Biochemist: The target is a bacterial DUF3310 domain-containing protein: MVNNPPHYKDASGIECIEVTKHMQFCGGNCFKYLYRAGQKGDAVEDLKKAAWYAERAWIMSEVLNKEAMDGVRLVAKHRTGNIAQAMNFLAEDFWGMVEMRIKSEITRLENE

The starting minibinder is: MSEKEKLLEEMEELAEEIIELSEIIEELEESGNDDSEELKELEKRKRELKKKVFELEKKVYGRR

Here is the predicted structure of the unmutated complex.
Amino acid sequence: MVNNPPHYKDASGIECIEVTKHMQFCGGNCFKYLYRAGQKGDAVEDLKKAAWYAERAWIMSEVLNKEAMDGVRLVAKHRTGNIAQAMNFLAEDFWGMVEMRIKSEITRLENE
Amino acid sequence: MSEKEKLLEEMEELAEEIIELSEIIEELEESGNDDSEELKELEKRKRELKKKVFELEKKVYGRR
Repeated sequence: MVNNPPHYKDASGIECIEVTKHMQFCGGNCFKYLYRAGQKGDAVEDLKKAAWYAERAWIMSEVLNKEAMDGVRLVAKHRTGNIAQAMNFLAEDFWGMVEMRIKSEITRLENE
Repeated sequence: MSEKEKLLEEMEELAEEIIELSEIIEELEESGNDDSEELKELEKRKRELKKKVFELEKKVYGRR
């Protein structure tokens, strides 16, 4: 049986791997779980993982190159709320604010 | 509002201004105005604001 395609695209038309291939490890994983959240599976679980990786990216002083920044900004334009804000902060290397925005989204979802 | 929440709000407001500057800079570069005095001033402003956000992040999250 064929499962869901492994290269799912969101509304931006950009696959997650097209962005994360330009990123360092922790920041790339943070973006991956932000990209997934709310689209497949348990959003809170994905966001908890994203928050953990945002903290690690901050500790490691990770930075995005231009290719990664451009990709993140493009995906973010097709998102709303805390997820879009987290992605816009991520594009500017504000890992502490990324983590904070993600935790706000977790709280919002847990209060639904 | 707690002291931490006030710092986070200030950081967010500055970061949003930085994001808007990034959009304007992108538009200028795409239109071929990439050596204009306006582009240089916007990049300088963005650098100044990013320094402020990083300083505030250190206060909230500690030094890495």

Structural biologist: All the structures and binding outcomes here are computed predictions, not measurements.

Biochemist: The binder's last residue, Arg64, touches target Trp58, Ile59 and Ser61, making hydrogen bonds. Does R64M improve or worsen binding?

Structural biologist: Neither; the prediction looks neutral. Methionine finds no lasting contact, so this tail probably contributes little.

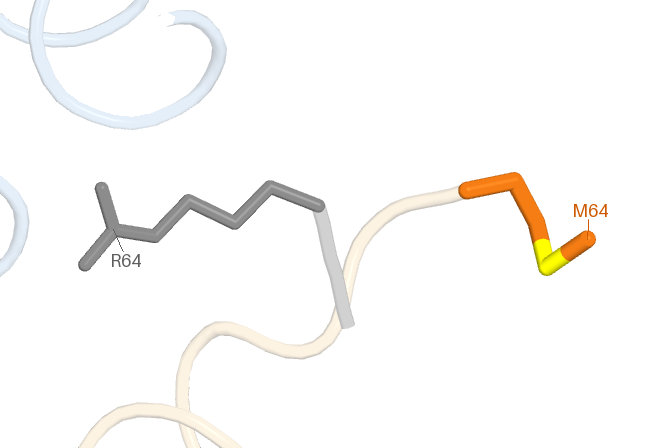
R64M, with the old binder overlaid on the new pose: old side chain gray, new orange, and no target residue (blue elsewhere) close enough to show. Throughout, dashed lines are the polar contacts of just the one model drawn; the description keeps to bonds found in a majority of the models.

Biochemist: Phe54, in the binder's second helix, rests against target Phe94. Does F54L weaken or strengthen the association?

Structural biologist: It weakens the predicted association. Leucine loses that contact, perhaps lacking the ring's reach.

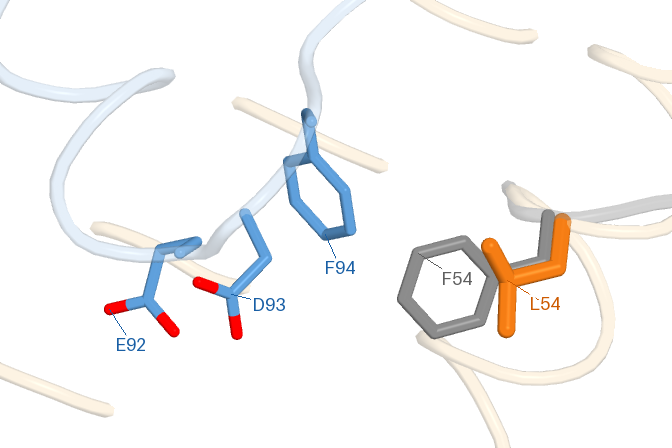
F54L beside target Glu92, Asp93 and Phe94.

Biochemist: Met11, in the binder's first helix, lies against target Met97. M11D: good idea or bad?

Structural biologist: Bad; predicted binding drops sharply, and no reliable complex emerges. Burying a charge against methionine is probably costly.

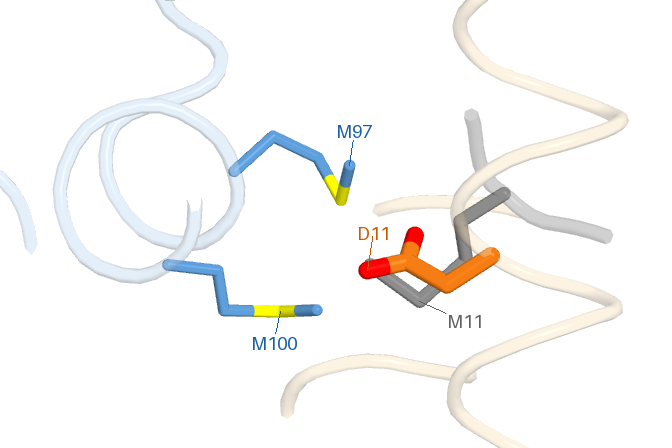
M11D with target Met97 and Met100.

Biochemist: Binder Leu8 touches target Met100, and Lys46 forms a salt bridge with target Glu92. Does L8M/K46F help or hurt?

Structural biologist: It hurts the prediction badly, leaving the binder's placement uncertain. Losing the salt bridge could matter, but this mutant can't separate the changes.

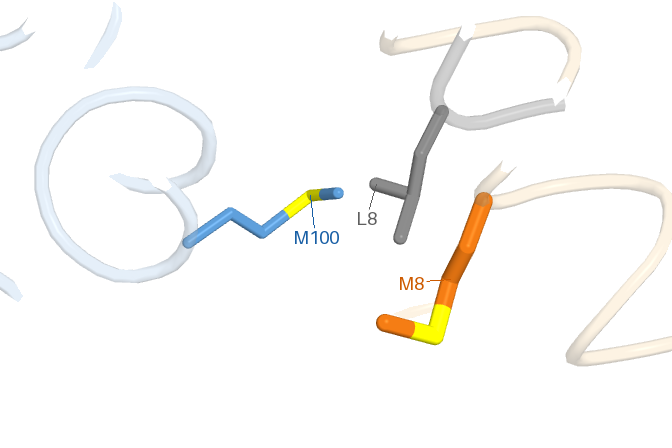
L8M near target Met100.

Biochemist: Binder Glu23 grazes target Arg73, while Val53 sits against target Phe94. Is E23I/V53T weaker or stronger?

Structural biologist: It is predicted to be far weaker, with no dependable arrangement. Threonine brings a hydroxyl to a greasy contact and isoleucine removes a charge near arginine; either could be responsible.

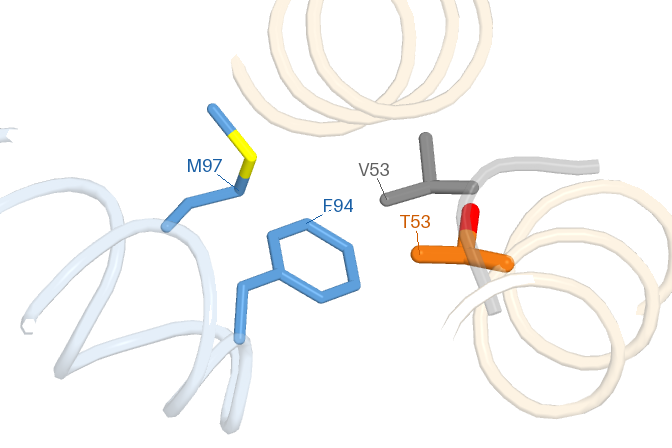
V53T beside target Phe94 and Met97.

Biochemist: Binder Tyr61 contacts target Trp58 and Gly96, hydrogen bonding to the glycine's backbone. Is Y61F a good move or a bad one?

Structural biologist: Very good; predicted affinity rises greatly, and this becomes the baseline. Phe61 lies against target Gly96, Met97 and Met100, while binder Lys50, Glu57 and Arg63 gain contacts. Without its hydroxyl, the ring probably settles more easily among the methionines.

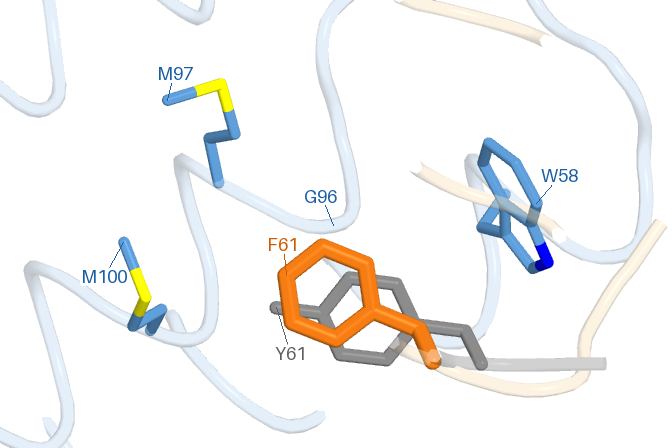
Y61F among target Trp58, Gly96, Met97 and Met100.

Biochemist: Binder Leu8 still meets target Met100. Does L8M alone improve or worsen binding?

Structural biologist: It improves predicted binding and joins Y61F in the baseline. Met8 only brushes Met100, so the contacts don't explain the gain. It does cast suspicion on K46F in the earlier pair, although that baseline differed.

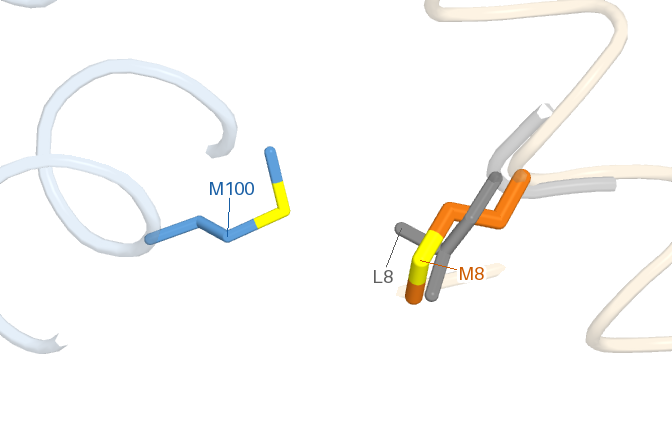
L8M next to target Met100.

Biochemist: Binder Phe54 now touches target Asp93 as well as Phe94. Does F54L weaken or strengthen this version?

Structural biologist: It weakens it in the prediction. Leucine keeps only Phe94, and binder Lys50 stops packing against target Glu92. The broader ring seems to cover this loop better.

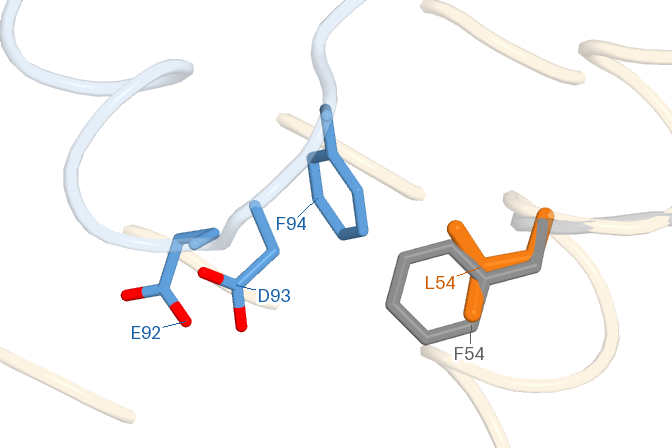
F54L facing target Glu92, Asp93 and Phe94.

Biochemist: Binder Lys50 pairs with target Glu92 and Asp93, hydrogen bonds to Glu92's backbone and touches Phe94. Binder Lys58 skims target Trp58. K50A/K58Q: good or bad?

Structural biologist: Bad; expected binding falls steeply. Gln58 rests on Trp58, but Ala50 retains only Phe94, and binder Glu57 loses packing. Removing a positive charge from that acidic loop is the likeliest cause, though it isn't isolated.

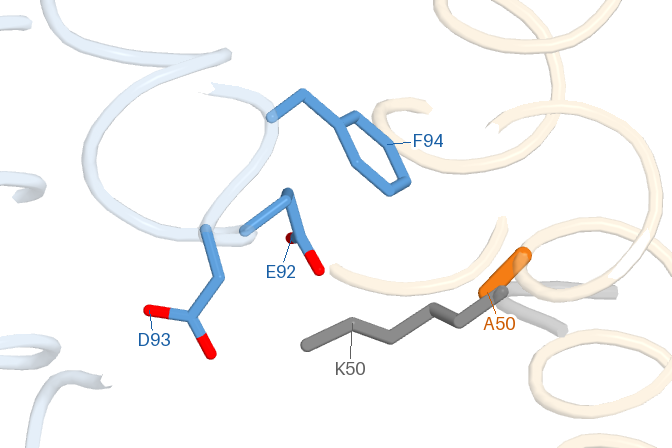
K50A opposite target Glu92, Asp93 and Phe94.

Biochemist: Binder Glu16 hardly reaches target Phe89. Can you tell me whether E16F improves or worsens binding?

Structural biologist: Neither, as modelled, so the baseline stays. The ring contacts target Gln85 and Phe89, but extra packing at this edge apparently buys little.

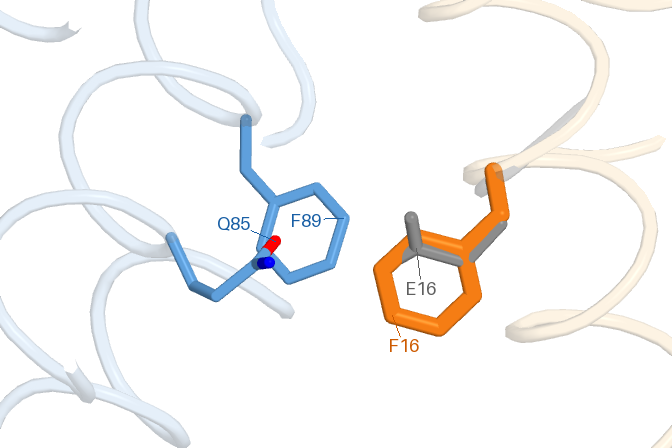
E16F with target Gln85 and Phe89.

Biochemist: Binder Phe54 covers target Asp93 and Phe94, and Arg64 touches target Trp58 and Ile59. Does F54T/R64Y loosen or tighten the complex?

Structural biologist: It is predicted to loosen it. Neither new residue holds a contact. Given the earlier single changes, I suspect the missing ring at 54.

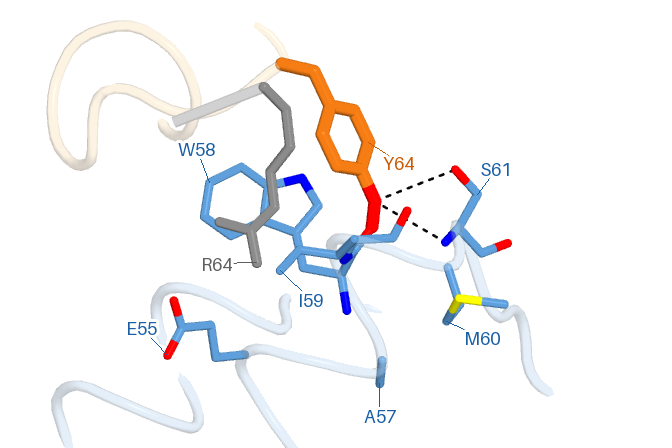
R64Y near target Trp58, Ile59 and Ser61.

Biochemist: Binder Ser22 hydrogen bonds to target Glu92. Binder Glu57 bonds to the backbone of target Gly96 and Met97, and packs against Trp58, Phe94 and Met97. Is S22G/E57D a good idea?

Structural biologist: No, predicted binding drops heavily. Gly22 trades Glu92 for a backbone hydrogen bond to target Arg73, and Asp57 engages only Trp58. Aspartate looks too short to reach the target backbone, though glycine may also unsettle the first helix.

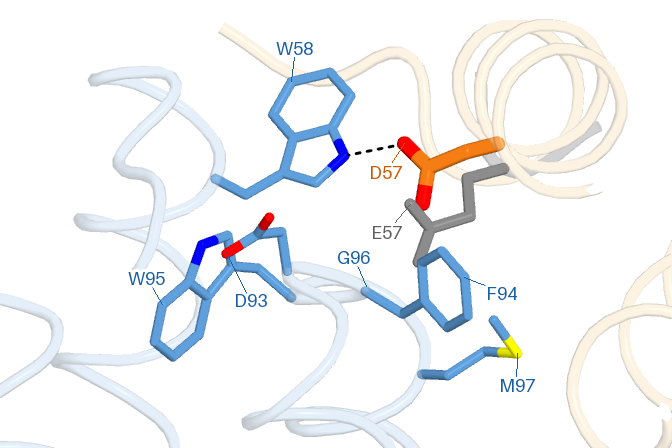
E57D near target Trp58, Phe94, Gly96 and Met97.

Biochemist: Binder Glu23 is just within reach of target Arg73, and Glu29 pairs with target Lys66. Does E23D/E29G improve or worsen things?

Structural biologist: Neither; the computed result is about level, and it isn't kept. Asp23 gains a salt bridge to Arg73 while Gly29 loses the one to Lys66, so they may cancel.

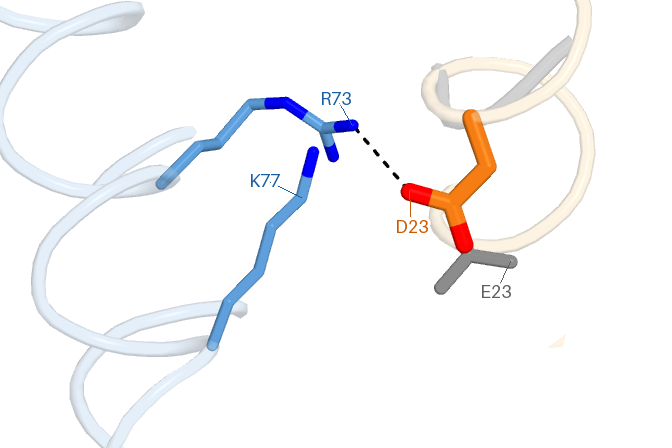
E23D with target Arg73 and Lys77.

Biochemist: Binder Val53 and Phe54 both touch target Phe94, with Phe54 also on Asp93. Does V53M/F54V weaken or strengthen the association?

Structural biologist: The modelled association is much weaker. Met53 reaches target Phe94 and Met97, but Val54 loses contact, and binder Glu57 loses its bond to Met97's backbone. Methionine may crowd the site, compounding the loss of the ring.

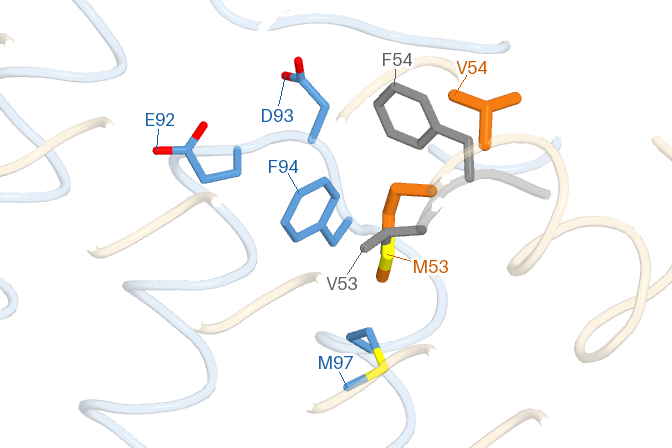
V53M/F54V around target Glu92, Asp93, Phe94 and Met97.

Biochemist: Binder Glu57 still holds the backbone of target Gly96 and Met97. E57L by itself: good or bad?

Structural biologist: Bad; predicted affinity falls a long way. Leucine merely grazes target Trp58, and binder Phe61 slips off Met97. Together with the aspartate mutant, this suggests the position needs both length and a hydrogen bond acceptor.

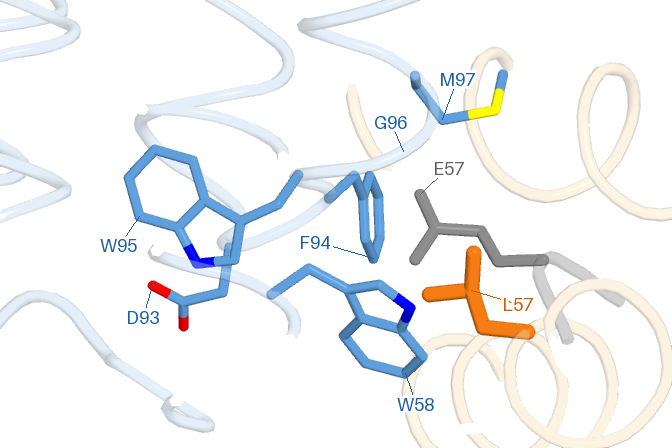
E57L beside target Trp58, Phe94, Gly96 and Met97.

Biochemist: Binder Ile18 sits against target Glu92 and Phe94, and Glu23 skims target Arg73. Does I18V/E23D improve or worsen binding?

Structural biologist: It improves the prediction, and both enter the baseline. Val18 keeps the same partners, and Asp23 pairs with Arg73. Binder Glu16 gains a salt bridge to target Arg101, though those from Glu29 to target Lys66 and Lys50 to target Asp93 disappear. The helix may seat differently, but neither change can take sole credit.

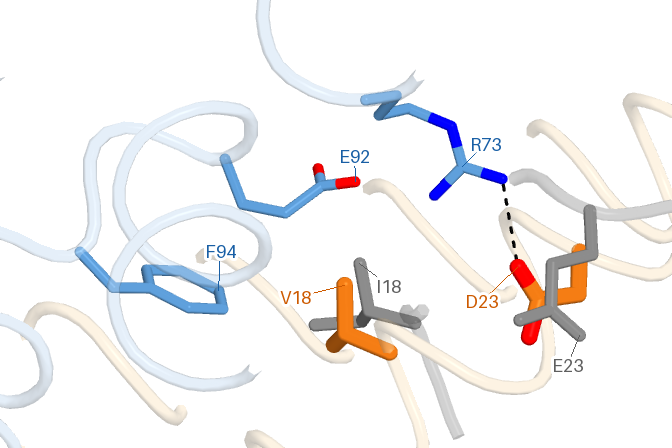
I18V/E23D with target Arg73, Glu92 and Phe94.

Biochemist: Binder Glu16 now pairs with target Arg101, and Phe61 contacts target Trp58, Gly96, Glu99 and Met100. Is E16D/F61D weaker or stronger?

Structural biologist: Weaker, by prediction. Asp16 loses the salt bridge, and Asp61 only brushes Trp58. A small acid probably suits that largely nonpolar patch poorly, though both changes may contribute.

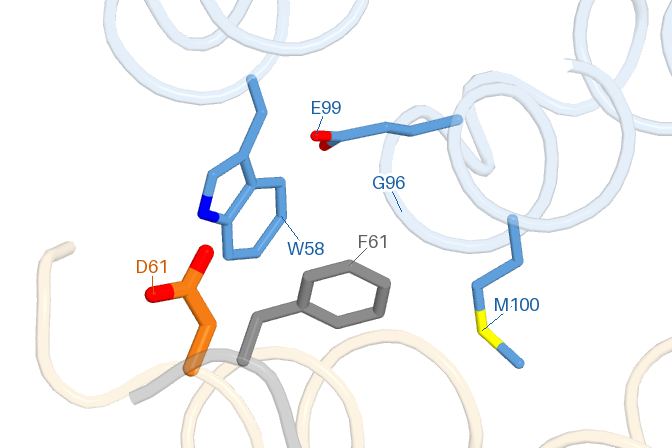
F61D near target Trp58, Gly96, Glu99 and Met100.

Biochemist: Binder Val18 touches target Glu92 and Phe94, while Arg64 scarcely meets target Trp58. V18I/R64L: good idea or bad?

Structural biologist: Bad; expected binding drops. Leu64 has no lasting contact. Ile18 keeps its partners, but binder Met11 loses target Met100 and Glu16 loses target Arg101. Since position 64 mattered little before, this hints that valine fits better at 18.

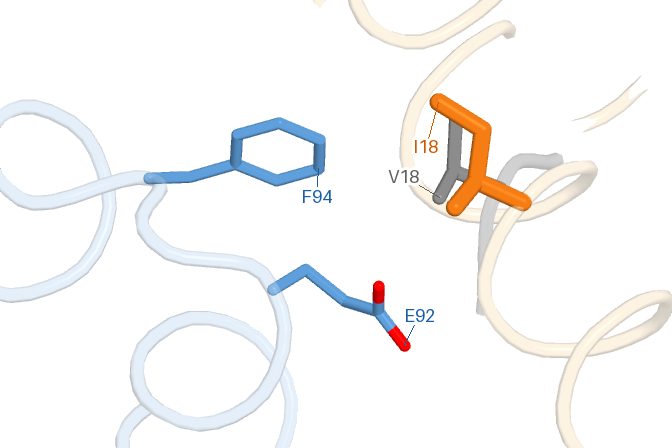
V18I against target Glu92 and Phe94.

Biochemist: Which design comes out best?

Structural biologist: The one carrying L8M/I18V/E23D/Y61F, predicted to bind far better than the start: MSEKEKLMEEMEELAEEVIELSDIIEELEESGNDDSEELKELEKRKRELKKKVFELEKKVFGRR

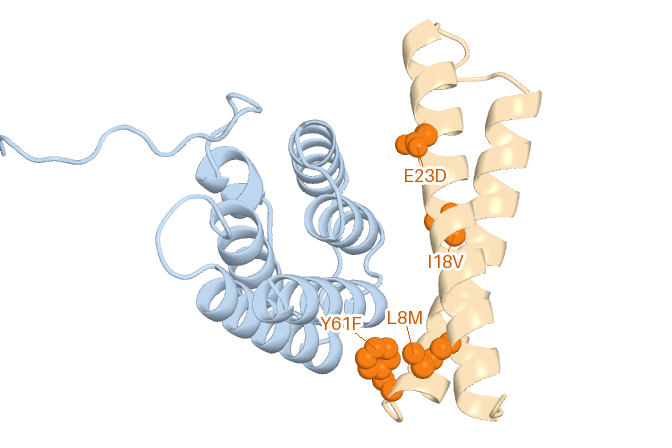
The final complex, target pale blue and binder pale orange, with changed side chains as orange spheres.

Biochemist: So what does this target want from a binder?

Structural biologist: The predictions favor nonpolar cover for target Phe94, Met97 and Met100, supplied by binder Met11, Ala15, Val18, Val53, Phe54 and Phe61. Phenylalanine beats leucine at 54 and tyrosine at 61, and methionine beats leucine at 8 for unclear reasons.

Around that core, they favor binder Glu57 reaching the backbone of target Gly96 and Met97. The best design also keeps Ser22, Lys46 and Lys50 on target Glu92, with acidic side chains facing target Arg73 and Arg101, though evidence for these is less direct.

They disfavor acids at binder positions 11 and 61, smaller residues at 54, and shortening Glu57 or making it nonpolar. Extra packing at 16 and contacts from the last residue appear to offer little.